Researcher: The target is a bacterial DUF4360 domain-containing protein: MFASLKNLVKVGAPLLIAAATFAGAAQAQVPNYVRVRNISWAGSGCPAGSVAQNVSPDLQAFTLLFDSYIAQVGPGVPIVEKRKNCQLSVDLDFPQGWSYTIFTVDTRGYASLEPGVNGLQQSRYYFMGSAATGTLKTPLVGPVDRDYQIRDVLGLSALVWSPCGATRALNINTEVRLDNSCAPGASGMMTIDSIDGNLKLIYGIQWRRC

The starting design is a 69-residue minibinder: MTKREKLVKELKELLKDYPDYILNDMYDDFIMVADMKKQGYVPFDVDLENITDKQYKKIIKDVKKFLKQ

Backbone model:
Amino acid sequence: MFASLKNLVKVGAPLLIAAATFAGAAQAQVPNYVRVRNISWAGSGCPAGSVAQNVSPDLQAFTLLFDSYIAQVGPGVPIVEKRKNCQLSVDLDFPQGWSYTIFTVDTRGYASLEPGVNGLQQSRYYFMGSAATGTLKTPLVGPVDRDYQIRDVLGLSALVWSPCGATRALNINTEVRLDNSCAPGASGMMTIDSIDGNLKLIYGIQWRRC
Amino acid sequence: MTKREKLVKELKELLKDYPDYILNDMYDDFIMVADMKKQGYVPFDVDLENITDKQYKKIIKDVKKFLKQ
Repeated sequence: MFASLKNLVKVGAPLLIAAATFAGAAQAQVPNYVRVRNISWAGSGCPAGSVAQNVSPDLQAFTLLFDSYIAQVGPGVPIVEKRKNCQLSVDLDFPQGWSYTIFTVDTRGYASLEPGVNGLQQSRYYFMGSAATGTLKTPLVGPVDRDYQIRDVLGLSALVWSPCGATRALNINTEVRLDNSCAPGASGMMTIDSIDGNLKLIYGIQWRRC
Repeated sequence: MTKREKLVKELKELLKDYPDYILNDMYDDFIMVADMKKQGYVPFDVDLENITDKQYKKIIKDVKKFLKQ
């Protein structure tokens, strides 16, 4: 049974390097954690109306359920079906101060690949306007006929000087692709059924209250 | 500057006034522009390291058309 654990990828927000100041005020009543405010998406794997979304009440977890995120290859299958993608944008509220948060993304689906069919699930993580990015790839080589789960783990490190914190979009491009070029008569399909995100604060320091 | 770098630069310039749009240029064989508000997209399966002038022009033309919608 496979379980693909991807390397921790630190996604950097632009750092404004200023002389560090000692925070003088206690911030005990202001939340000291990163929160999900909104999720948007577009792509061939997530056409309009095909995605159900839920965000937990504490804004620390989300689930996307897909009914159409299906890649296929084989005789009579249009070539456009062999790659599907979903561009996600997750609006994250970062508190003022320095924080480090673990973001875990679980991708679940099903794969049925004949011998000679190669599948690939990949995800790219980046902040809007940032050069920092992480790519996490999980190949599946036929024969395969099973459910799969892939866990991506990222470290989110932020230094926010704004007194009220900041909202930043974390962009996630997800993709499933199939390749039967070495066995053109072979068929395959690969789905993404769900993507679950979870935020866990590891540490945070606030020096100013909004 | 490579044709890929020129294409990405030109696409970023086209999108500068469209804050709801995302350019996905992270793959060597795929580029896409997505409207994250309306959930629309225009994808291009192309070898970006070997992009032809015809492919380059088609990408720019199709993105301009997409932005007019």

Where do they meet?

Modeller: Mainly on target strands carrying Trp41, Arg83, Asn85, Gln87, Arg124, Tyr126, Asn173, Glu175 and Arg177, and on the loop at target Gly43 and Ser44. All structures and binding outcomes here are computed, not measured.

Researcher: The first candidate mutates the binder with Ile22Arg, Met26Leu and Ala34Ser. What happens?

Modeller: It is predicted to bind far worse, with no reliable placement. In the baseline, our best design so far, Ile22 lies against target Gln87 and Met128, and Met26 against target Arg124 and Tyr126. Charge and branching may disturb those fits.

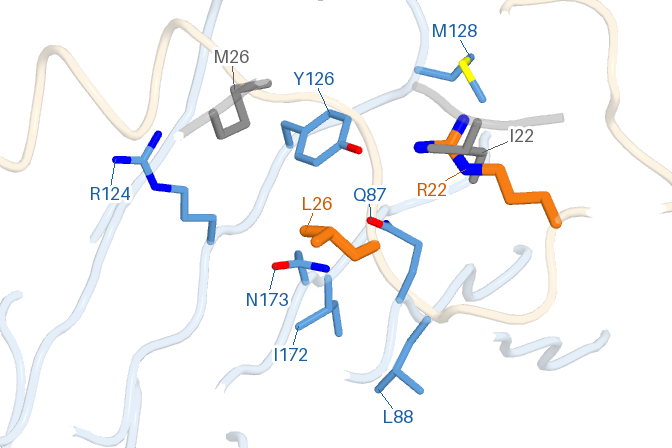
Met26Leu and Ile22Arg overlaid on the baseline pose near target Gln87, Arg124 and Tyr126, with old side chains gray, new ones orange and target residues blue. Throughout, dashed lines are the polar contacts of just the one model drawn; the text goes by what most predictions agree on, which may be fewer bonds.

Researcher: What about Tyr27His, Met36Ile and Asp45Gln?

Modeller: The calculation strongly disfavors them and leaves the pose uncertain. Tyr27 normally touches target Gln122 and Asn173, Met36 nestles among target Ser40, Trp41, Gln87 and Leu88, and Asp45 pairs with target Arg83. Any of these changes could be responsible.

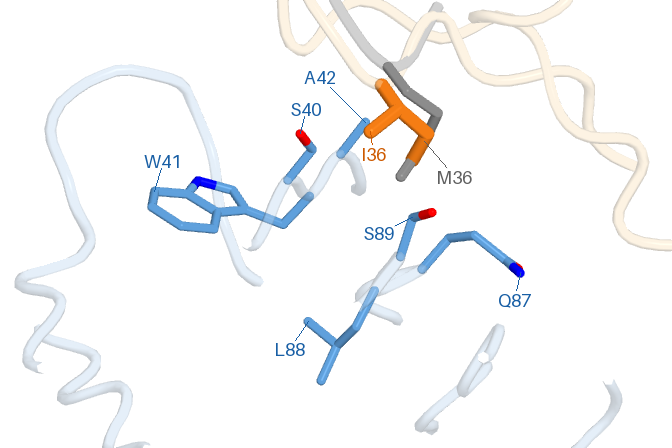
Met36Ile beside target Ser40, Trp41, Gln87 and Leu88.

Researcher: And Ala34Phe with Tyr41His?

Modeller: The modelled interface deteriorates. Ala34 only grazes target Ala42, whereas phenylalanine rests on target Ala42, Gly43 and Gln87. His41 keeps tyrosine's partners, target Gly43 and Ser44, so the contacts don't explain the decline.

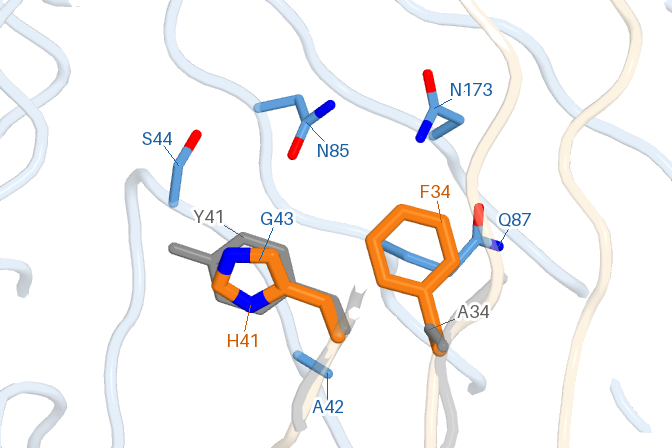
Ala34Phe and Tyr41His near target Ala42, Gly43, Ser44 and Gln87.

Researcher: How do Ile22Thr, Asp29Trp and Gln39Ile fare?

Modeller: They are predicted to be very damaging, and no dependable pose emerges. Tryptophan cannot reproduce Asp29's salt bridges to target Arg83 and Arg177, a plausible cause. But Ile22's packing also changes, as does Gln39's against target Trp41 and Ala48.

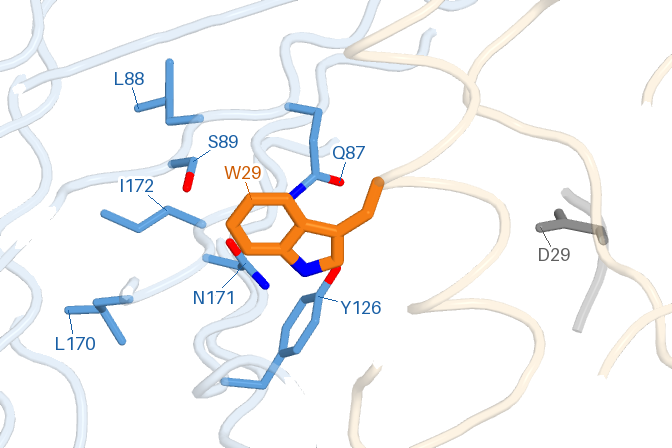
Asp29Trp overlaid on the baseline pose, with target Gln87, Tyr126 and Asn171.

Researcher: Suppose we combine Tyr27Ser and Gly40Ser.

Modeller: That is predicted to be advantageous and becomes the baseline. Ser27 trades tyrosine's packing for hydrogen bonds to target Glu175 and Arg177, charged partners suited to a hydroxyl. Binder Asn24 gains a hydrogen bond to target Gln87, while position 40 still just brushes target Ala42. Neither mutation can be credited alone.

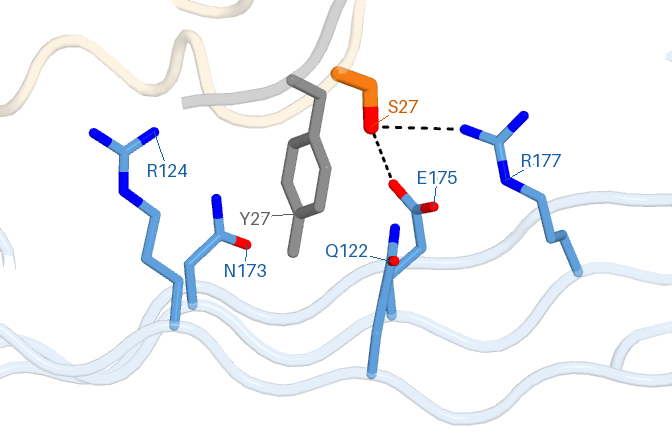
Tyr27Ser near target Gln122, Asn173, Glu175 and Arg177.

Researcher: From there, Asp25Glu, Phe30Leu and Tyr41Phe?

Modeller: Predicted binding is much worse, and the placement is unresolved. The mutations look conservative, but they lengthen the acid paired with target Arg124, remove the ring lying on target Arg83 and Asn85, and strip a hydroxyl near target Ser44.

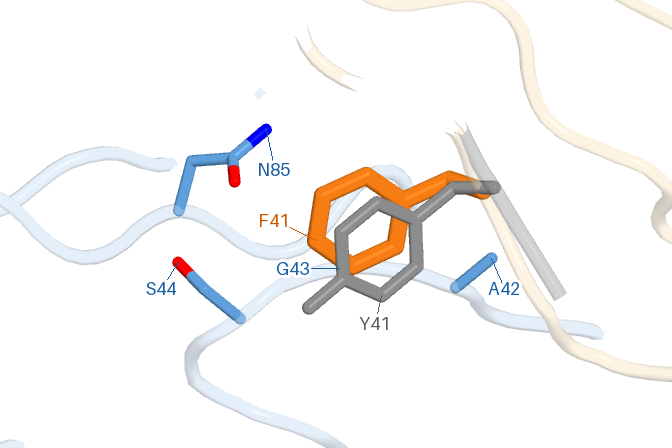
Tyr41Phe overlaid on the baseline pose near target Gly43 and Ser44.

Researcher: What of Leu23Met, Ser27Gln and Tyr41Gln?

Modeller: They are heavily disfavored, without a trustworthy pose. Leu23 hardly reaches target Tyr126, so likelier causes are replacing Ser27's short hydrogen-bonding side chain or removing the binder's ring from target Gly43 and Ser44.

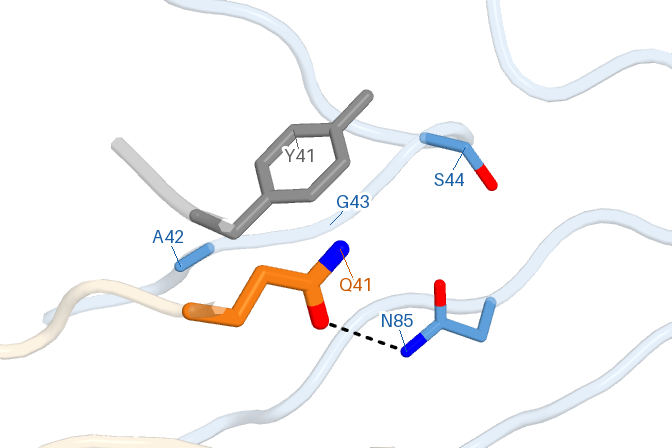
Tyr41Gln beside target Gly43 and Ser44.

Researcher: And Ser27Tyr with Asp45Gln?

Modeller: The modelled interface deteriorates sharply. Tyr27 hydrogen-bonds to target Asn173 and leans on target Glu175, giving up serine's bonds. Neutral Gln45 loses the salt bridge and scarcely meets target Arg83, and binder Phe30 leaves target Asn85. Together these losses may outweigh the new contacts.

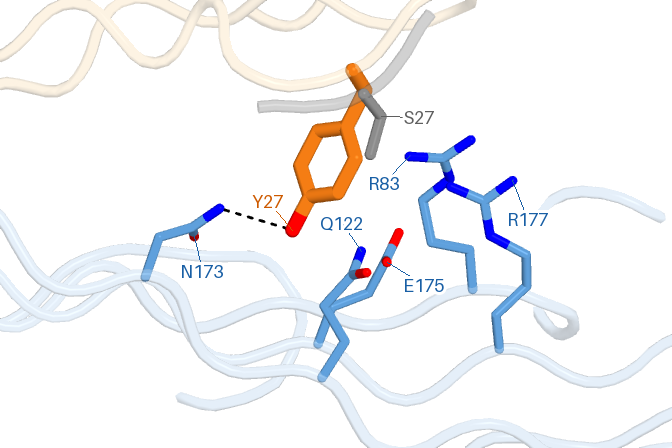
Ser27Tyr near target Asn173, Glu175 and Arg177.

Researcher: What do Met32Phe and Ser40Gly do?

Modeller: They are predicted to be highly damaging. Phe32 turns methionine's light touch into packing on target Asn85, Gln87 and Asn173, binder Asp28 gains a salt bridge to target Arg124, and position 40 stays marginal. Those contacts give no explanation, and show that more contact need not help.

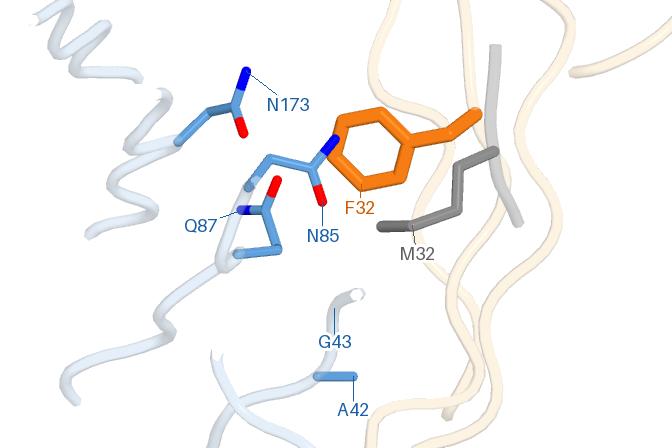
Met32Phe among target Asn85, Gln87 and Asn173.

Researcher: How about Ile22Arg, Tyr41Phe and Asp45Asn?

Modeller: This candidate is predicted to bind far worse and has no settled pose. It puts charge where isoleucine meets target Gln87, drops tyrosine's hydroxyl, and neutralizes the partner of target Arg83. Their effects can't be separated.

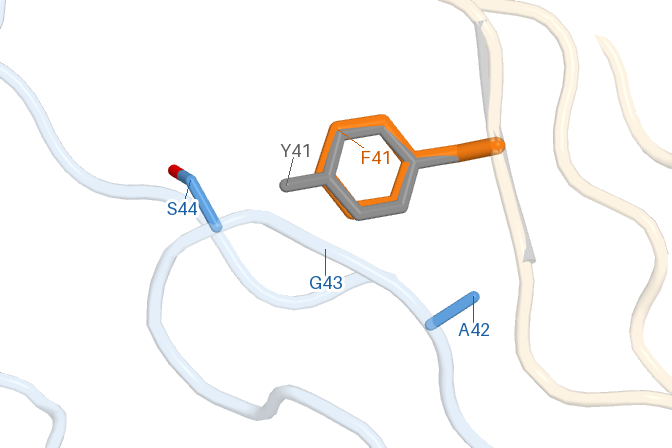
Tyr41Phe overlaid on the baseline pose beside target Ala42, Gly43 and Ser44.

Researcher: And Ile22Thr, Met26Asp and Phe30Leu?

Modeller: The calculation disfavors them by a wide margin. Thr22 swaps packing for a hydrogen bond to target Gln87. Met26 spans target Gln122, Arg124, Asn173 and Glu175, but aspartate keeps only Arg124, and Leu30 holds target Arg83 while losing Asn85. The smaller side chains probably cover too little surface.

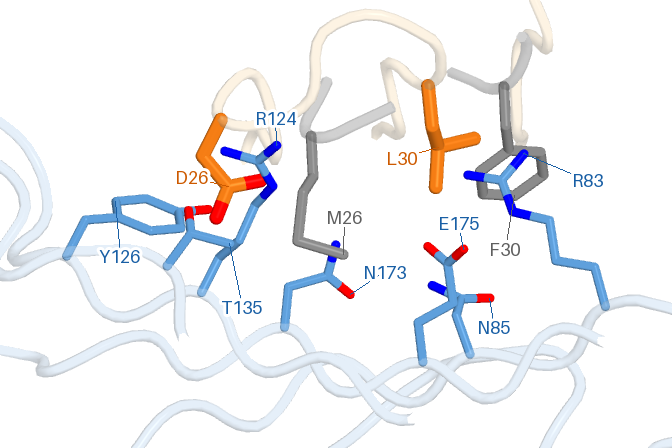
Met26Asp and Phe30Leu near target Arg83, Asn85, Arg124 and Glu175.

Researcher: What follows from Met32Asp and Met36Trp?

Modeller: A large predicted loss of binding, with the pose in doubt. Aspartate brings charge close to target Asn85 and Gln87, and rigid tryptophan may not fit where flexible Met36 settles between target Trp41 and Leu88.

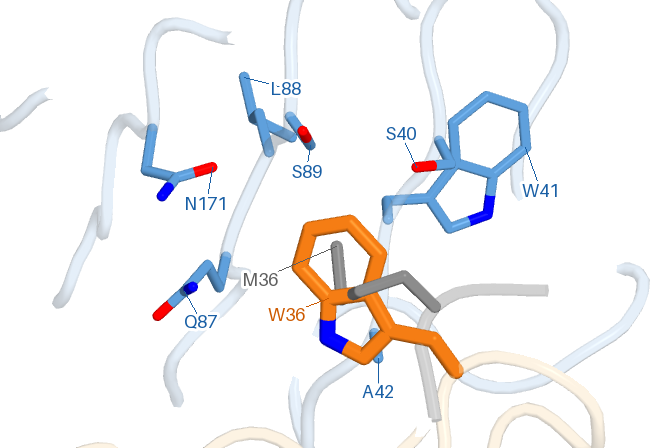
Met36Trp near target Trp41, Gln87 and Leu88.

Researcher: Consider Phe30Leu, Gln39Val and Tyr41Gln.

Modeller: They are strongly disfavored, with no convincing placement. The binder gives up rings that lie on target Arg83 and Asn85 and on target Gly43 and Ser44, while valine may be too short to reach target Trp41.

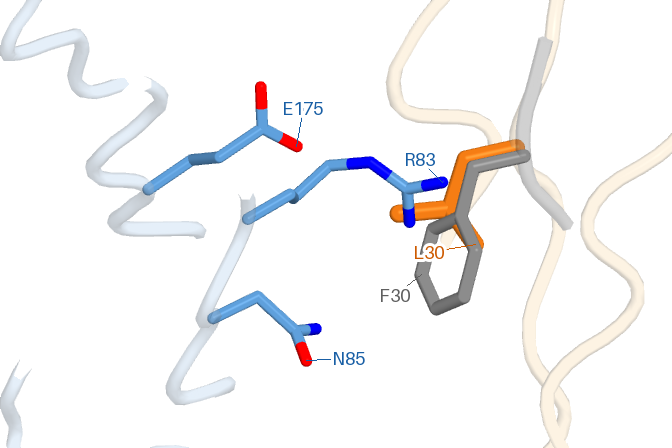
Phe30Leu overlaid on the baseline pose near target Arg83 and Asn85.

Researcher: And Phe30Leu with Gln39Arg and Asp45Glu?

Modeller: Again predicted binding is much worse and the pose unreliable. Arginine adds charge by target Trp41, and glutamate lengthens the partner of target Arg83. Every candidate with Leu30 has fared poorly, suggesting the ring matters, though it never changes alone.

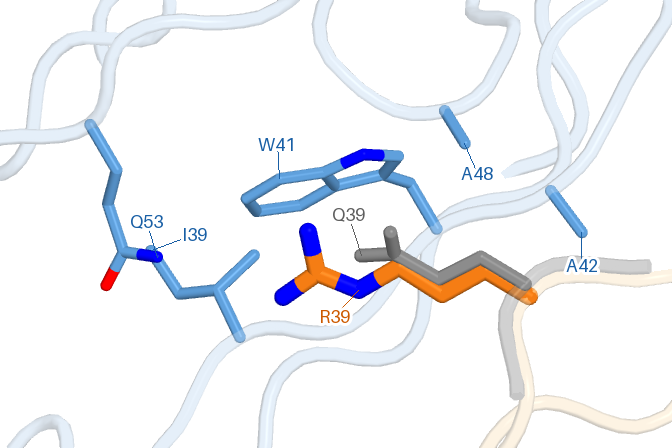
Gln39Arg near target Trp41 and Ala48.

Researcher: What about Tyr18Lys, Ser27Tyr and Pro43Glu?

Modeller: The modelled interface improves, and all three enter the baseline. Tyr27 replaces serine's bonds with packing on target Gln122, Arg124, Asn173 and Glu175, plus a hydrogen bond to Asn173. Where proline had no stable contact, Glu43 forms a salt bridge to target Arg83 and a hydrogen bond to target Asn85. Position 18 has no lasting contact either way. Binder Met26 also picks up target Tyr126, and binder Gln39 reaches target Ala48. Ser27Tyr was disfavored alongside Asp45Gln, so its companions seem to matter.

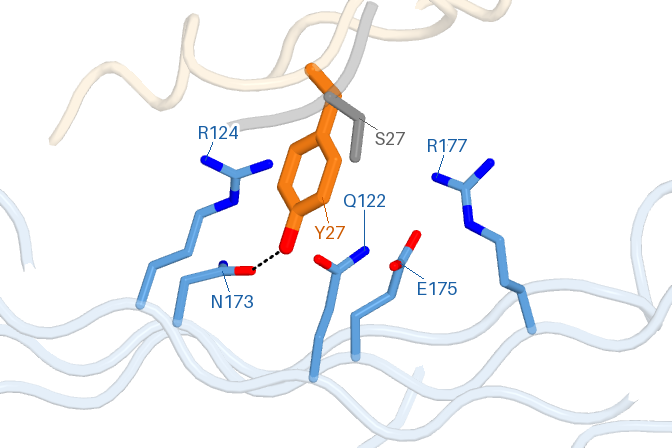
Ser27Tyr among target Gln122, Arg124, Asn173 and Glu175.

Researcher: Then Asn24Asp with Tyr41His?

Modeller: The pair is predicted to be severely damaging. Position 24's hydrogen bond moves from target Gln87 to Asn173, and His41 keeps target Gly43 but loses Ser44. Although binder Met32 gains packing on target Gln87, Glu43 loses its bonds to target Arg83 and Asn85, suggesting the disturbance spreads.

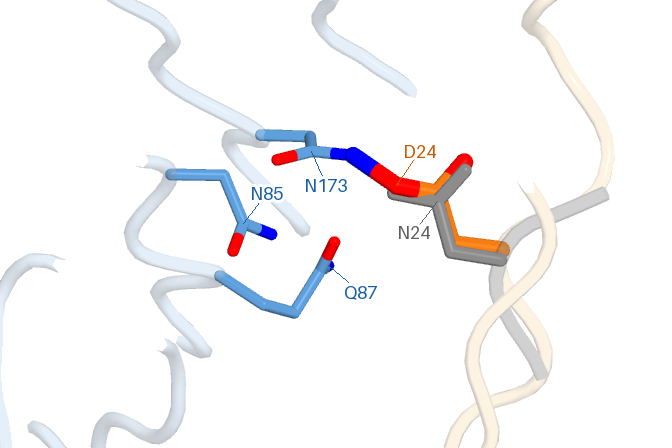
Asn24Asp near target Asn85, Gln87 and Asn173.

Researcher: How do Asp45Gln and Phe66Leu fare?

Modeller: They are favored by the calculation and carried forward. Gln45 exchanges the salt bridge for packing on target Arg83 and a hydrogen bond to target Val80's backbone, which its amide can donate and aspartate cannot. Binder Asp29 gains a backbone hydrogen bond to target Arg83, Met32 packs against target Gln87, and Glu43 shifts from target Arg83 and Asn85 to Ser44. Position 66 has no persistent target contact but could act through the fold. Earlier Gln45 candidates were disfavored, so any benefit appears to depend on context.

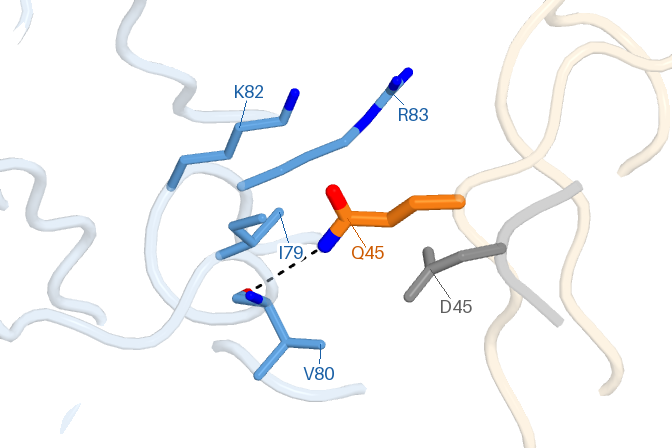
Asp45Gln beside target Val80 and Arg83.

Researcher: And Tyr27Ser with Glu49Gly?

Modeller: That is predicted to bind worse. Ser27 loses tyrosine's packing and its bond to target Asn173, without recovering serine's earlier hydrogen bonds. Binder Asp29 loses its backbone bond to target Arg83, Gln45 its bond to target Val80, and Met36 its contact with target Ser89. Position 49 makes no consistent contact, though glycine could loosen the binder.

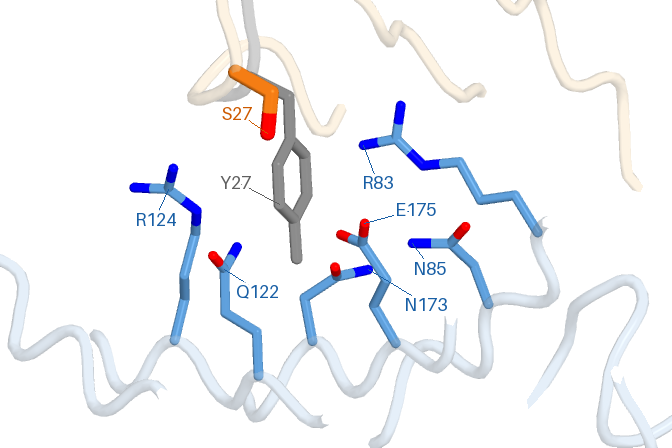
Tyr27Ser near target Arg83, Gln122, Arg124 and Asn173.

Researcher: Which design comes out best?

Modeller: The one carrying Tyr18Lys, Gly40Ser, Pro43Glu, Asp45Gln and Phe66Leu, with Tyr27 restored. It is predicted to bind far better than the start, with a confidently modelled interface: MTKREKLVKELKELLKDKPDYILNDMYDDFIMVADMKKQSYVEFQVDLENITDKQYKKIIKDVKKLLKQ

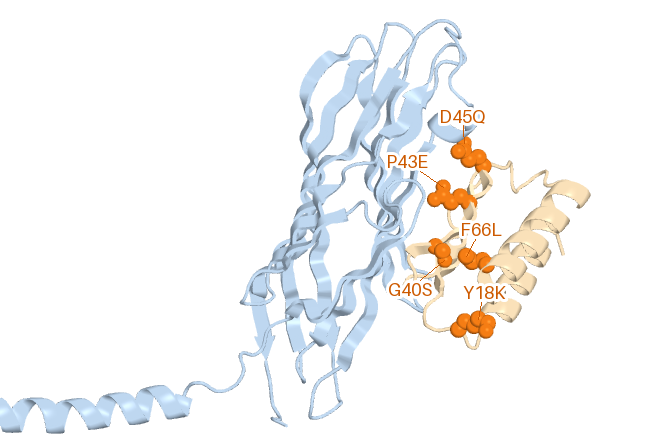
The final complex, with the target pale blue, the binder pale orange and side chains that differ from the start as orange spheres.

Researcher: So what does this target want from a binder?

Modeller: The predictions favor flexible methionines at binder positions 26, against target Arg124 and Tyr126, and 36, by target Trp41 and Leu88. They favor Phe30 over target Arg83 and Asn85, Tyr41 on the Gly43 and Ser44 loop, and an acid at 29 for target Arg83 and Arg177. Binder Ile22, Asn24 and Met32 surround target Gln87, and Gln39 rests on target Trp41.

Context matters more elsewhere. The best design has Tyr27 bonding to target Asn173, Glu43 to target Ser44 and Gln45 to target Val80, but serine at 27 and aspartate at 45 serve in earlier baselines.

The calculations disfavor candidates that replace Phe30, Tyr41 or those methionines, add bulk at 32 or 34, or put charge at 22, 24 or 39. Since the mutations all come in groups, these are inferences about combinations more than rules for single residues.